# Mutating an antibody against a hymenopteran globin

The surface this antibody covers is built from a loop near the target's N-terminus, two stretches of helix and the C-terminal tail. It mixes acidic side chains with prolines and other nonpolar residues. The target is a globin domain-containing protein from Hymenoptera, and the binder is an antibody Fv.

Target sequence: MGSSVSLFWGSANDNVLDPATGLTGRQKKLVQNMWAVVRKEPIPNGVAIMLAYFKKYPEYQKVFTHFKDVPLEELSANKKFQAHCLNIVTALNNVIDSINDPALLEANLVAIGERHHRRGQTKEQFLHLKEVIAEVLRQKLGAKFTAETAEAWNKTIDAAYTGIFQPFST

Starting Fv: VH: EVQLVESGGGLVQPGGSLRLSCAASGFTVSYYYMHWVRQAPGKGLEWVASIKLKEGSTSYADSVKGRFTISADTSKNTAYLQMNSLRAEDTAVYYCARDSVLIKSPLFVYWGQGTLVTVSS VL: DIQMTQSPSSLSASVGDRVTITCRASQSIYDDLAWYQQKPGKAPKLLIYSANYLWSGVPSRFSGSRSGTDFTLTISSLQPEDFATYYCQQGYSLGTIVITFGQGTKVEIK

Here is the predicted structure of the unmutated complex.
């Protein structure tokens, strides 16, 4: 009786969209399972994302006072850069860990948006980051980053951006 | 911690005016739909008005259109309800509520404790 | 002009009972229905959004369901803190935004 309770509860919403996220229960599980692998190596994976971001959009490195003048080939060993990359993975951890807690998810997302808007960062910078993260995940995970998982990931980031962009102008 | 504190309620004669305030803390008022919901003594809940400053949107229940005005002041982080031409049937506890930014349909996520408005001769 | 008909208007129950409250929409509102709990002298609290999703911190003994235009709030095992009045609320619109509450259901201790 008690050992099968999670099976009943887990399947109840697998095909129904949660309006707080735009994800089905199945899609939330796909994202959580994929991210569990990625978050095991937070610094290497965060570094891979941010190096790809600065390589594609070099102007965005200049926003970061502590490493704006560090050559790309030296960034991966730079400790201030590693700390920033860890913060980005931690922010993504928090989003994914709160995917079933709409109050916590909302509070986290708006706070992220306030901090970045105050610094003068733009929606375009976030949209470019979304592209880069998806590309790095595809390269890192290969066949494990299925079309279904990629769709669920993109919906997760779109939902996050709904909250993050609240402090931003239109 | 999200908090909403209503003030400005009291006794007023029919035809009179009153301004309610909803002081918000723990969030920025202009990012969210803010709502006023009222409850007459011993009765159910009735939606009154809604505003989202960032979108320039206001909405009113038919029972209050033309008499009530919802507004907000970002510098004071406060929403307001200006009530004019008050009637006996406007007697109620007036609640301020905050919506969610994630769920698009109206949702009253956080509520204040309410302020009583009594319209009586 | 969406009407929400809530039933029963009141009920008496004991701790541990399964309690069921219904709310019927006069037309399709899809899943755009929320449930609230209100204790005497207190503001309402959100329990359920979008027919069947629990808001943050709401105990799992609360659940919601939909069948067409009929919506149900269920408390699987009533606790002493669950004696309250419950309201459904819709905010679905095809043009003019209109928000409507059900009349309320008072759950009393037997």
């Amino acid at each position: 009786m008690g050992s099968s309770v999670s099976l009943f509860w887990g399947s109840a919403n697998d095909n129904v969209l949660d309006p707080a996220t735009g994800l089905t229960g199945r899609q939330k599980k796909l994202v959580q399972n994929m991210w569990a692998v990625v978050r095991k190596e937070p610094i290497p994976n965060g570094v891979a994302i941010m190096l790809a971001y600065f390589k594609k959009y070099p102007e965005y490195q200049k926003v970061f006072t502590h490493f704006k003048d560090v050559p790309l080939e030296e960034l991966s060993a730079n400790k201030k850069f590693q700390a920033h990359c860890l913060n980005i993975v931690t922010a993504l951890n928090n989003v994914i860990d709160s995917i079933n807690d709409p109050a916590l998810l909302e509070a986290n997302l708006v706070a992220i948006g306030e901090r970045h808007h105050r610094r003068g960062q733009t929606k375009e910078q976030f949209l470019h980051l979304k592209e880069v993260i998806a590309e790095v995940l595809r390269q890192k995970l290969g066949a494990k980053f299925t079309a279904e998982t990629a769709e669920a990931w993109n919906k997760t980031i779109d939902a996050a951006y709904t909250g993050i962009f609240q402090p931003f102008s239109t | 911690e999200v908090q909403l504190v209503e003030s400005g309620g009291g006794l007023v004669q029919p035809g009179g005016s009153l301004r309610l305030s909803c002081a918000a803390s723990g969030f920025t008022v202009s990012y969210y739909y803010m709502h006023w919901v009222r409850q007459a003594p011993g009765k159910g809940l009735e939606w009154v008005a809604s505003i989202k400053l960032k979108e320039g949107s206001t909405s009113y229940a038919d029972s209050v259109k033309g008499r009530f005005t919802i507004s907000a002041d970002t510098s004071k982080n406060t929403a307001y309800l200006q009530m004019n031409s008050l009637r006996a049937e406007d007697t109620a506890v007036y609640y301020c509520a905050r919506d969610s930014v994630l769920i698009k349909s109206p949702l009253f996520v956080y509520w204040g404790q309410g302020t009583l408005v009594t319209v009586s001769s | 002009d969406i009407q929400m008909t809530q039933s029963p208007s009141s009920l008496s129950a004991s701790v541990g009972d399964r309690v069921t409250i219904t709310c019927r929409a006069s037309q399709s509102i899809y899943d755009d229905l929320a449930w609230y709990q209100q204790k005497p002298g207190k503001a309402p609290k959100l329990l359920i959004y979008s027919a069947n999703y629990l808001w943050s911190g709401v105990p799992s003994r609360f659940s919601g369901s939909r069948s067409g235009t009929d919506f149900t709030l269920t408390i699987s095992s009533l606790q002493p803190e669950d004696f309250a009045t419950y309201y459904c609320q819709q905010g679905y619109s095809l043009g003019t935004i209109v928000i409507t509450f059900g009349q309320g259901t008072k759950v009393e201790i037997k």

All structures and effects on binding here come from computer predictions, and none is measured. HC and LC mark the antibody's heavy and light chains, each numbered sequentially, and residues without a chain label belong to the target. Each design is compared with the parent sequence, the best one so far.

## HC Y32H and LC V98K

HC Y32, in CDR-H1, only grazes target E106 and V110, while LC V98 has no steady contact. Predicted affinity for the double variant stays about the same.

The histidine rests against V110 and the lysine finds no partner. Small gains and losses elsewhere may cancel, and neither mutation is kept.

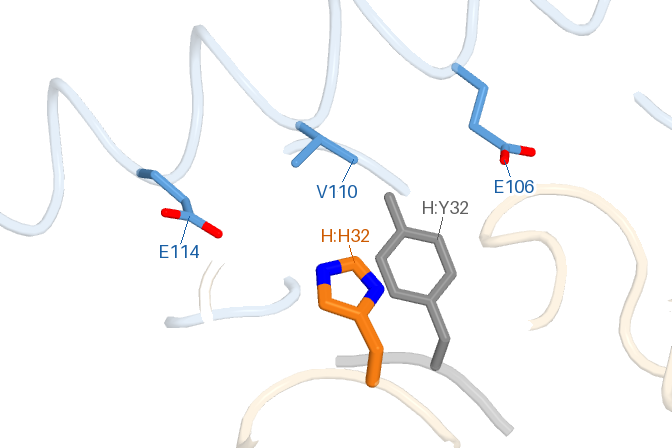
HC Y32H beside target E106, V110 and E114, with the old side chain in gray, the new one in orange and target residues in blue. Dashes in these pictures mark polar contacts in a single prediction; a bond that most other predictions lack is treated as absent in the text.

## HC Y32F, LC Y53N and LC S93T

Alongside HC Y32, this design changes LC S93, which lacks steady contacts, and LC Y53, which lies against target N13, D18 and P19 and hydrogen-bonds to the backbone of V16, L17 and D18. The variant is predicted to bind about as strongly as the parent sequence.

The asparagine retains only P19, the phenylalanine meets V110, and the threonine stays clear. New backbone hydrogen bonds from HC T28 and HC K54 may offset the lost loop contacts. The parent sequence stands.

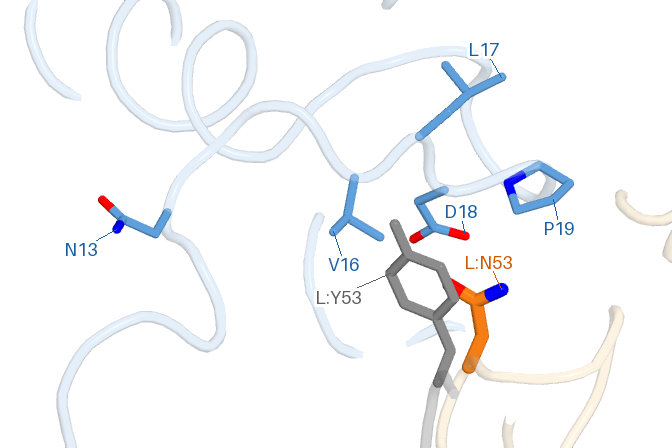
LC Y53N with target N13 and the V16 to P19 loop.

## LC D32A and LC Y49L

LC D32 has no lasting contact. LC Y49, a framework residue, hydrogen-bonds to target D18 and touches A20 and P102. With both replaced, modelled binding improves.

The leucine settles on P19, as does HC I103, and HC L102 reaches L109. LC Y53 trades its backbone hydrogen bonds for one to D18. Better nonpolar packing could explain the gain, although removing a negative charge may also suit this acidic surface. Both mutations enter the parent sequence.

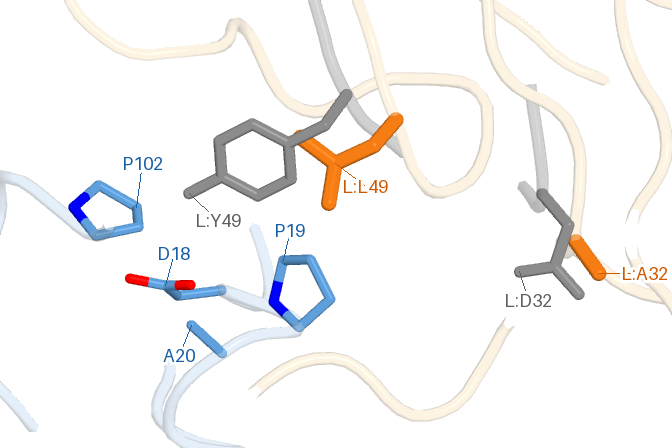
LC Y49L and LC D32A, with target D18, P19, A20 and P102.

## HC Y32D and HC S100Y

In the new parent sequence, HC Y32 leans on target E106, and HC S100, in CDR-H3, hydrogen-bonds to it. Predicted affinity falls sharply.

No reliable binding arrangement emerges, so there are no new contacts to read. An aspartate beside E106 could repel it, but the two mutations cannot be separated here. Both are dropped.

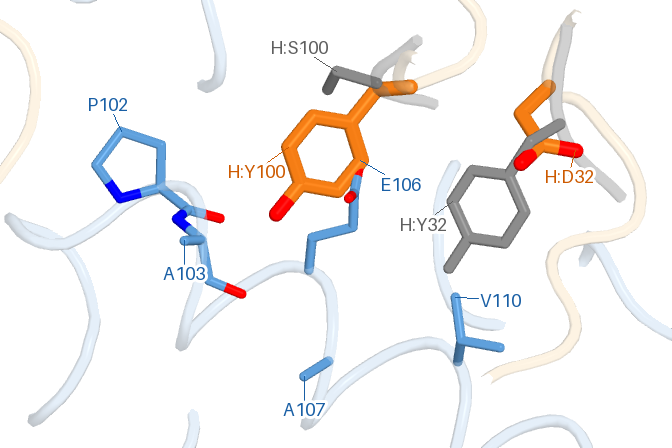
HC Y32D and HC S100Y laid onto the parent's pose, near target P102, E106 and V110.

## HC S100K

Here the serine that hydrogen-bonds to target E106 becomes a lysine. This binder is expected to bind far more weakly than the parent sequence.

Its placement on the target is uncertain. An opposite charge looks attractive, but a long, flexible lysine may be unable to pair with E106 in this space. The serine stays.

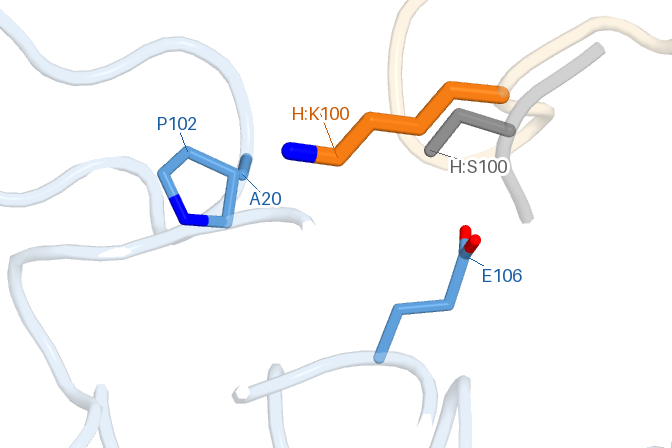
HC S100K superimposed on the parent's pose, with target A20, P102 and E106.

## HC V101S

HC V101 sits against target E106 and Q166, and its backbone hydrogen-bonds to E106. With serine here, computed binding worsens greatly.

The serine preserves those contacts and even adds a hydrogen bond to E106, while HC Y31 loses touch with Q166. The contacts hardly explain so large a drop. Valine's branched, nonpolar shape may fill the space or steady the loop, and it is retained.

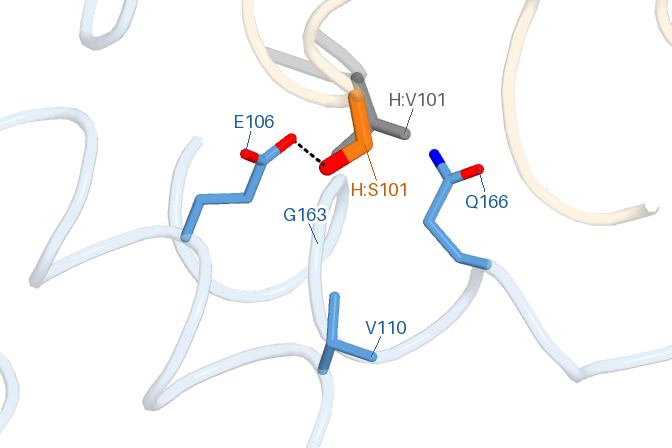
HC V101S among target E106, V110, G163 and Q166.

## HC T28A and HC R98Q

HC T28 hydrogen-bonds to target E114, and HC R98 forms a salt bridge with E106. Predicted affinity for this pair of mutations drops steeply.

The complex cannot be modelled with confidence. Alanine has no hydroxyl and glutamine no charge, so both glutamates probably lose a favorable partner. Which loss matters more is unresolved, and neither mutation is kept.

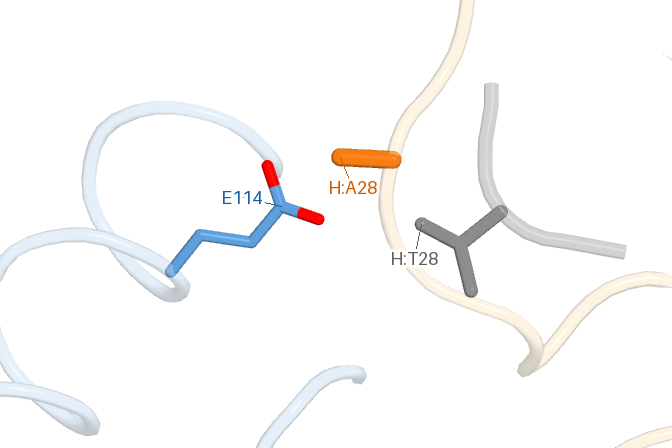
HC T28A placed on the parent's pose, next to target E114.

## HC S100H

Histidine now replaces HC S100 and its hydrogen bond to target E106. The variant is predicted to bind more strongly than the parent sequence.

The ring lies against P102 and E106 and hydrogen-bonds to the backbone of P102. A flat side chain with a polar edge seems to suit this spot, covering more surface than serine while still making a hydrogen bond. HC S100H is carried forward.

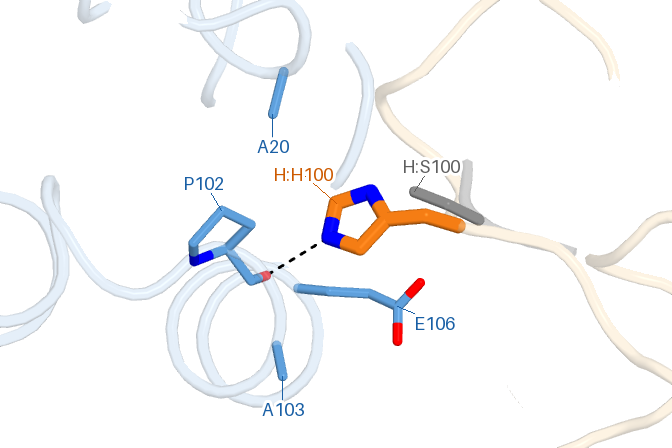
HC S100H with target A20, P102, A103 and E106.

## HC Y32H, HC H100Y and LC L94T

HC Y32 rests on target E106, HC H100 engages P102 and E106, and LC L94 makes no steady contact. With all three changed, modelled binding improves.

HC Y100 keeps the hydrogen bond to the P102 backbone, touches P102 and E106, and extends to A20. HC H32 barely reaches E106, and LC T94 stays off the target. In CDR-H2, HC K52 gains a hydrogen bond to Q166, while HC K54 shifts its backbone partner from F168 to P167.

The larger ring plausibly helps, though the credit is shared, and all three mutations join the parent sequence. Since tyrosine can fit here, the earlier loss with HC Y32D and HC S100Y more likely reflects the aspartate.

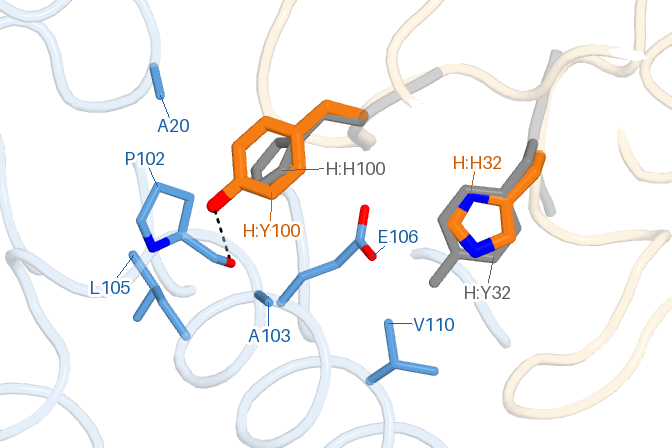
HC H100Y and HC Y32H, with target A20, P102, E106 and V110.

## HC K52R, HC Y100I and LC S50R

HC K52 hydrogen-bonds to target Q166, HC Y100 spans A20, P102 and E106, and LC S50 touches P19. Predicted affinity goes down substantially.

Both arginines preserve their predecessors' contacts. The isoleucine meets A103 and E106 but gives up A20 and P102, including the hydrogen bond, and HC K54 leaves P167. Losing the polar ring is a likely contributor, though the bulky arginines may matter too. None is adopted.

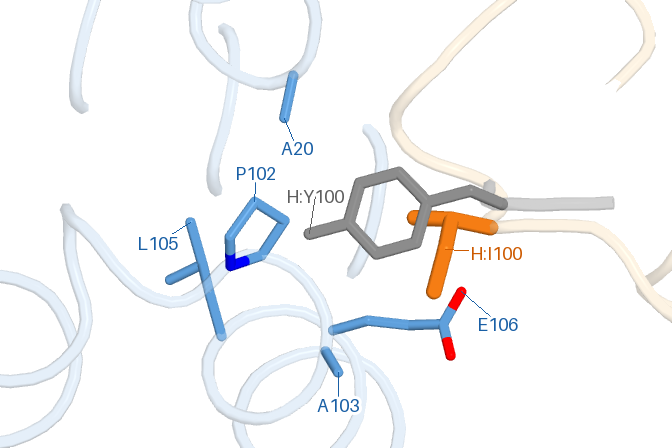
HC Y100I near target A20, P102, A103 and E106.

## HC L102F

HC L102 nestles among target A20, L105, L109 and T162. The phenylalanine variant is expected to bind much more weakly than the parent sequence.

The ring keeps all these neighbors and adds E106 and G163, so lost contacts are not the explanation. This largely nonpolar hollow may fit leucine closely and be crowded by a rigid ring. Leucine remains.

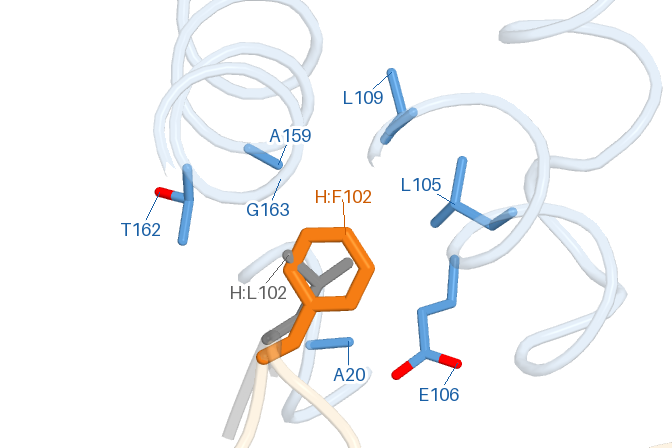
HC L102F surrounded by target A20, L105, E106, L109, T162 and G163.

## HC Y100D

Aspartate replaces the tyrosine that covers target A20, P102 and E106 and bonds to the P102 backbone. Computed binding worsens dramatically.

No dependable pose is found. The mutation removes the ring and puts a negative charge near E106, and both probably hurt. The parent sequence is unchanged.

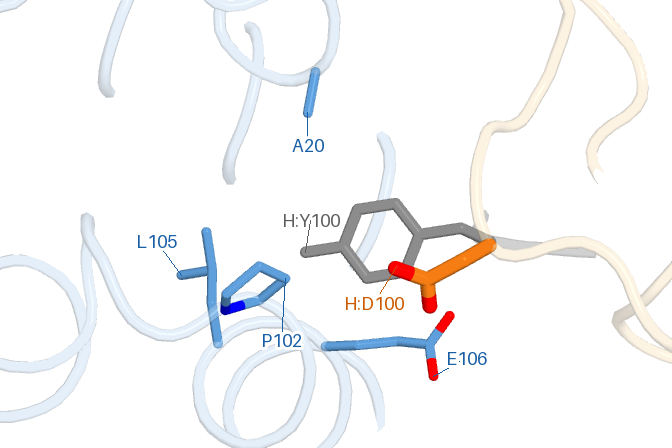
HC Y100D overlaid on the parent's pose, with target A20, P102, L105 and E106.

## HC D99G, HC Y100H and LC Y53N

HC D99 only brushes target E106, HC Y100 reaches from there to P102 and A20, and LC Y53 lies along V16 to P19, hydrogen-bonding to D18. Predicted affinity goes down.

The histidine keeps the P102 hydrogen bond but misses A20, and the asparagine touches only P19. Hydrogen bonds from HC Y31 to E114 and HC K52 to Q166 also disappear. Smaller side chains and a looser, glycine-containing loop may each contribute, although LC Y53N was tolerated in an earlier combination. The set is discarded.

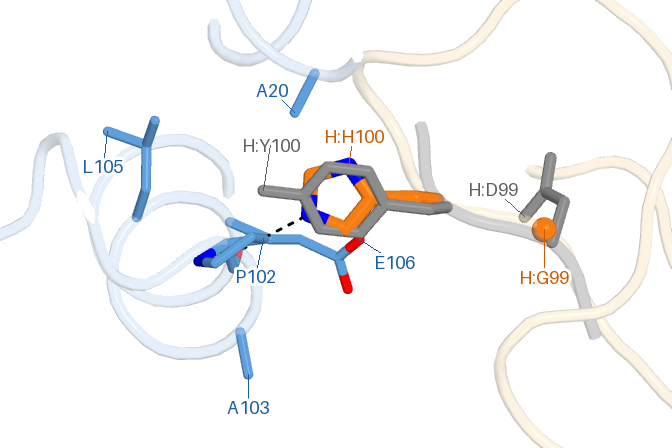
HC Y100H and HC D99G, with target A20, P102 and E106.

## HC Y31F and HC I103F

HC Y31 contacts target V110, E114, Q166 and P167 and hydrogen-bonds to E114, while HC I103 sits on P19 and A20. This binder is predicted to bind more weakly than the parent sequence.

HC F31 holds only Q166 and P167, HC F103 holds only P19, and the acidic HC D99 ends up close to E106. The missing hydroxyl may release the first ring from E114, but either mutation could be responsible. Neither is kept.

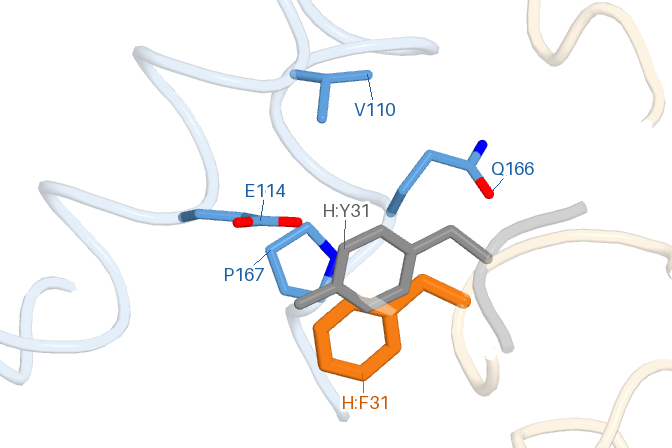
HC Y31F with target V110, E114, Q166 and P167.

## HC Y31R, HC R98Q and HC Y100F

These mutations replace the partners in three polar links: HC Y31 to target E114, HC R98 to E106, and HC Y100 to the P102 backbone. Modelled binding worsens severely.

The binder has no convincing position on the target. Both designs containing HC R98Q end this way, which suggests that the salt bridge matters, though neither isolates it. The parent sequence stands.

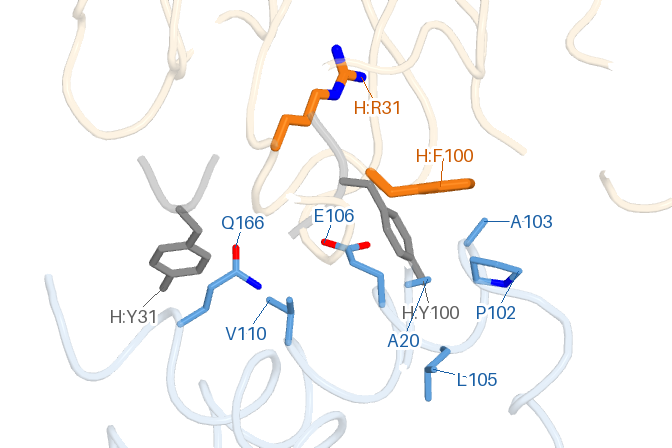
HC Y100F and HC Y31R laid onto the parent's pose, with target A20, P102, E106, V110 and Q166.

## The resulting antibody

The best design carries HC Y32H, HC S100Y, LC D32A, LC Y49L and LC L94T. It is predicted to bind far better than the starting antibody, with a confidently modelled interface.

Final Fv: VH: EVQLVESGGGLVQPGGSLRLSCAASGFTVSYHYMHWVRQAPGKGLEWVASIKLKEGSTSYADSVKGRFTISADTSKNTAYLQMNSLRAEDTAVYYCARDYVLIKSPLFVYWGQGTLVTVSS VL: DIQMTQSPSSLSASVGDRVTITCRASQSIYDALAWYQQKPGKAPKLLILSANYLWSGVPSRFSGSRSGTDFTLTISSLQPEDFATYYCQQGYSTGTIVITFGQGTKVEIK

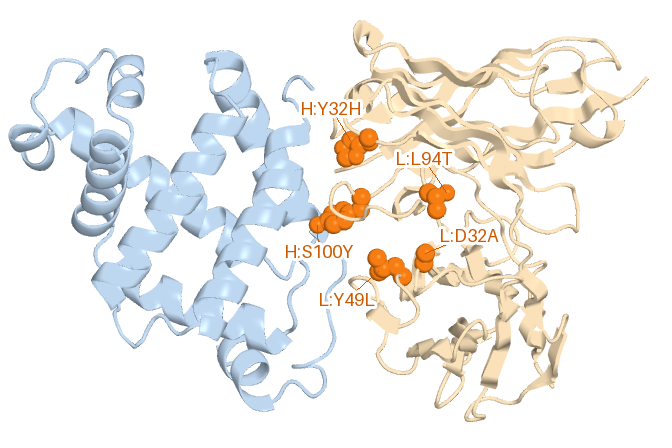
The whole final complex, with the target in pale blue, the binder in pale orange and the side chains that differ from the start as orange spheres.

## What this target wants from a binder

The predictions favor an interface centered on CDR-H3 and target E106. At HC 100, they prefer a polar ring, histidine or tyrosine, that covers P102 and hydrogen-bonds to its backbone. Beside it, they favor valine at HC 101 and leucine at HC 102, the latter fitted among A20, L105, L109 and T162. Arginine at HC 98 supplies the salt bridge to E106.

The surrounding evidence comes from combined mutations and is less direct. It supports HC T28 and HC Y31 as hydroxyl partners for E114, and HC K52 and HC K54 reaching Q166 and P167. On the N-terminal loop, it favors aliphatic side chains at HC 103 and LC 49 against P19, with LC Y53 alongside D18.

The predictions argue against new acidic residues near E106, lysine at HC 100, serine at HC 101 and phenylalanine at HC 102. In the CDR-H3 core, an extra contact or an opposite charge appears to be no substitute for a side chain that fits.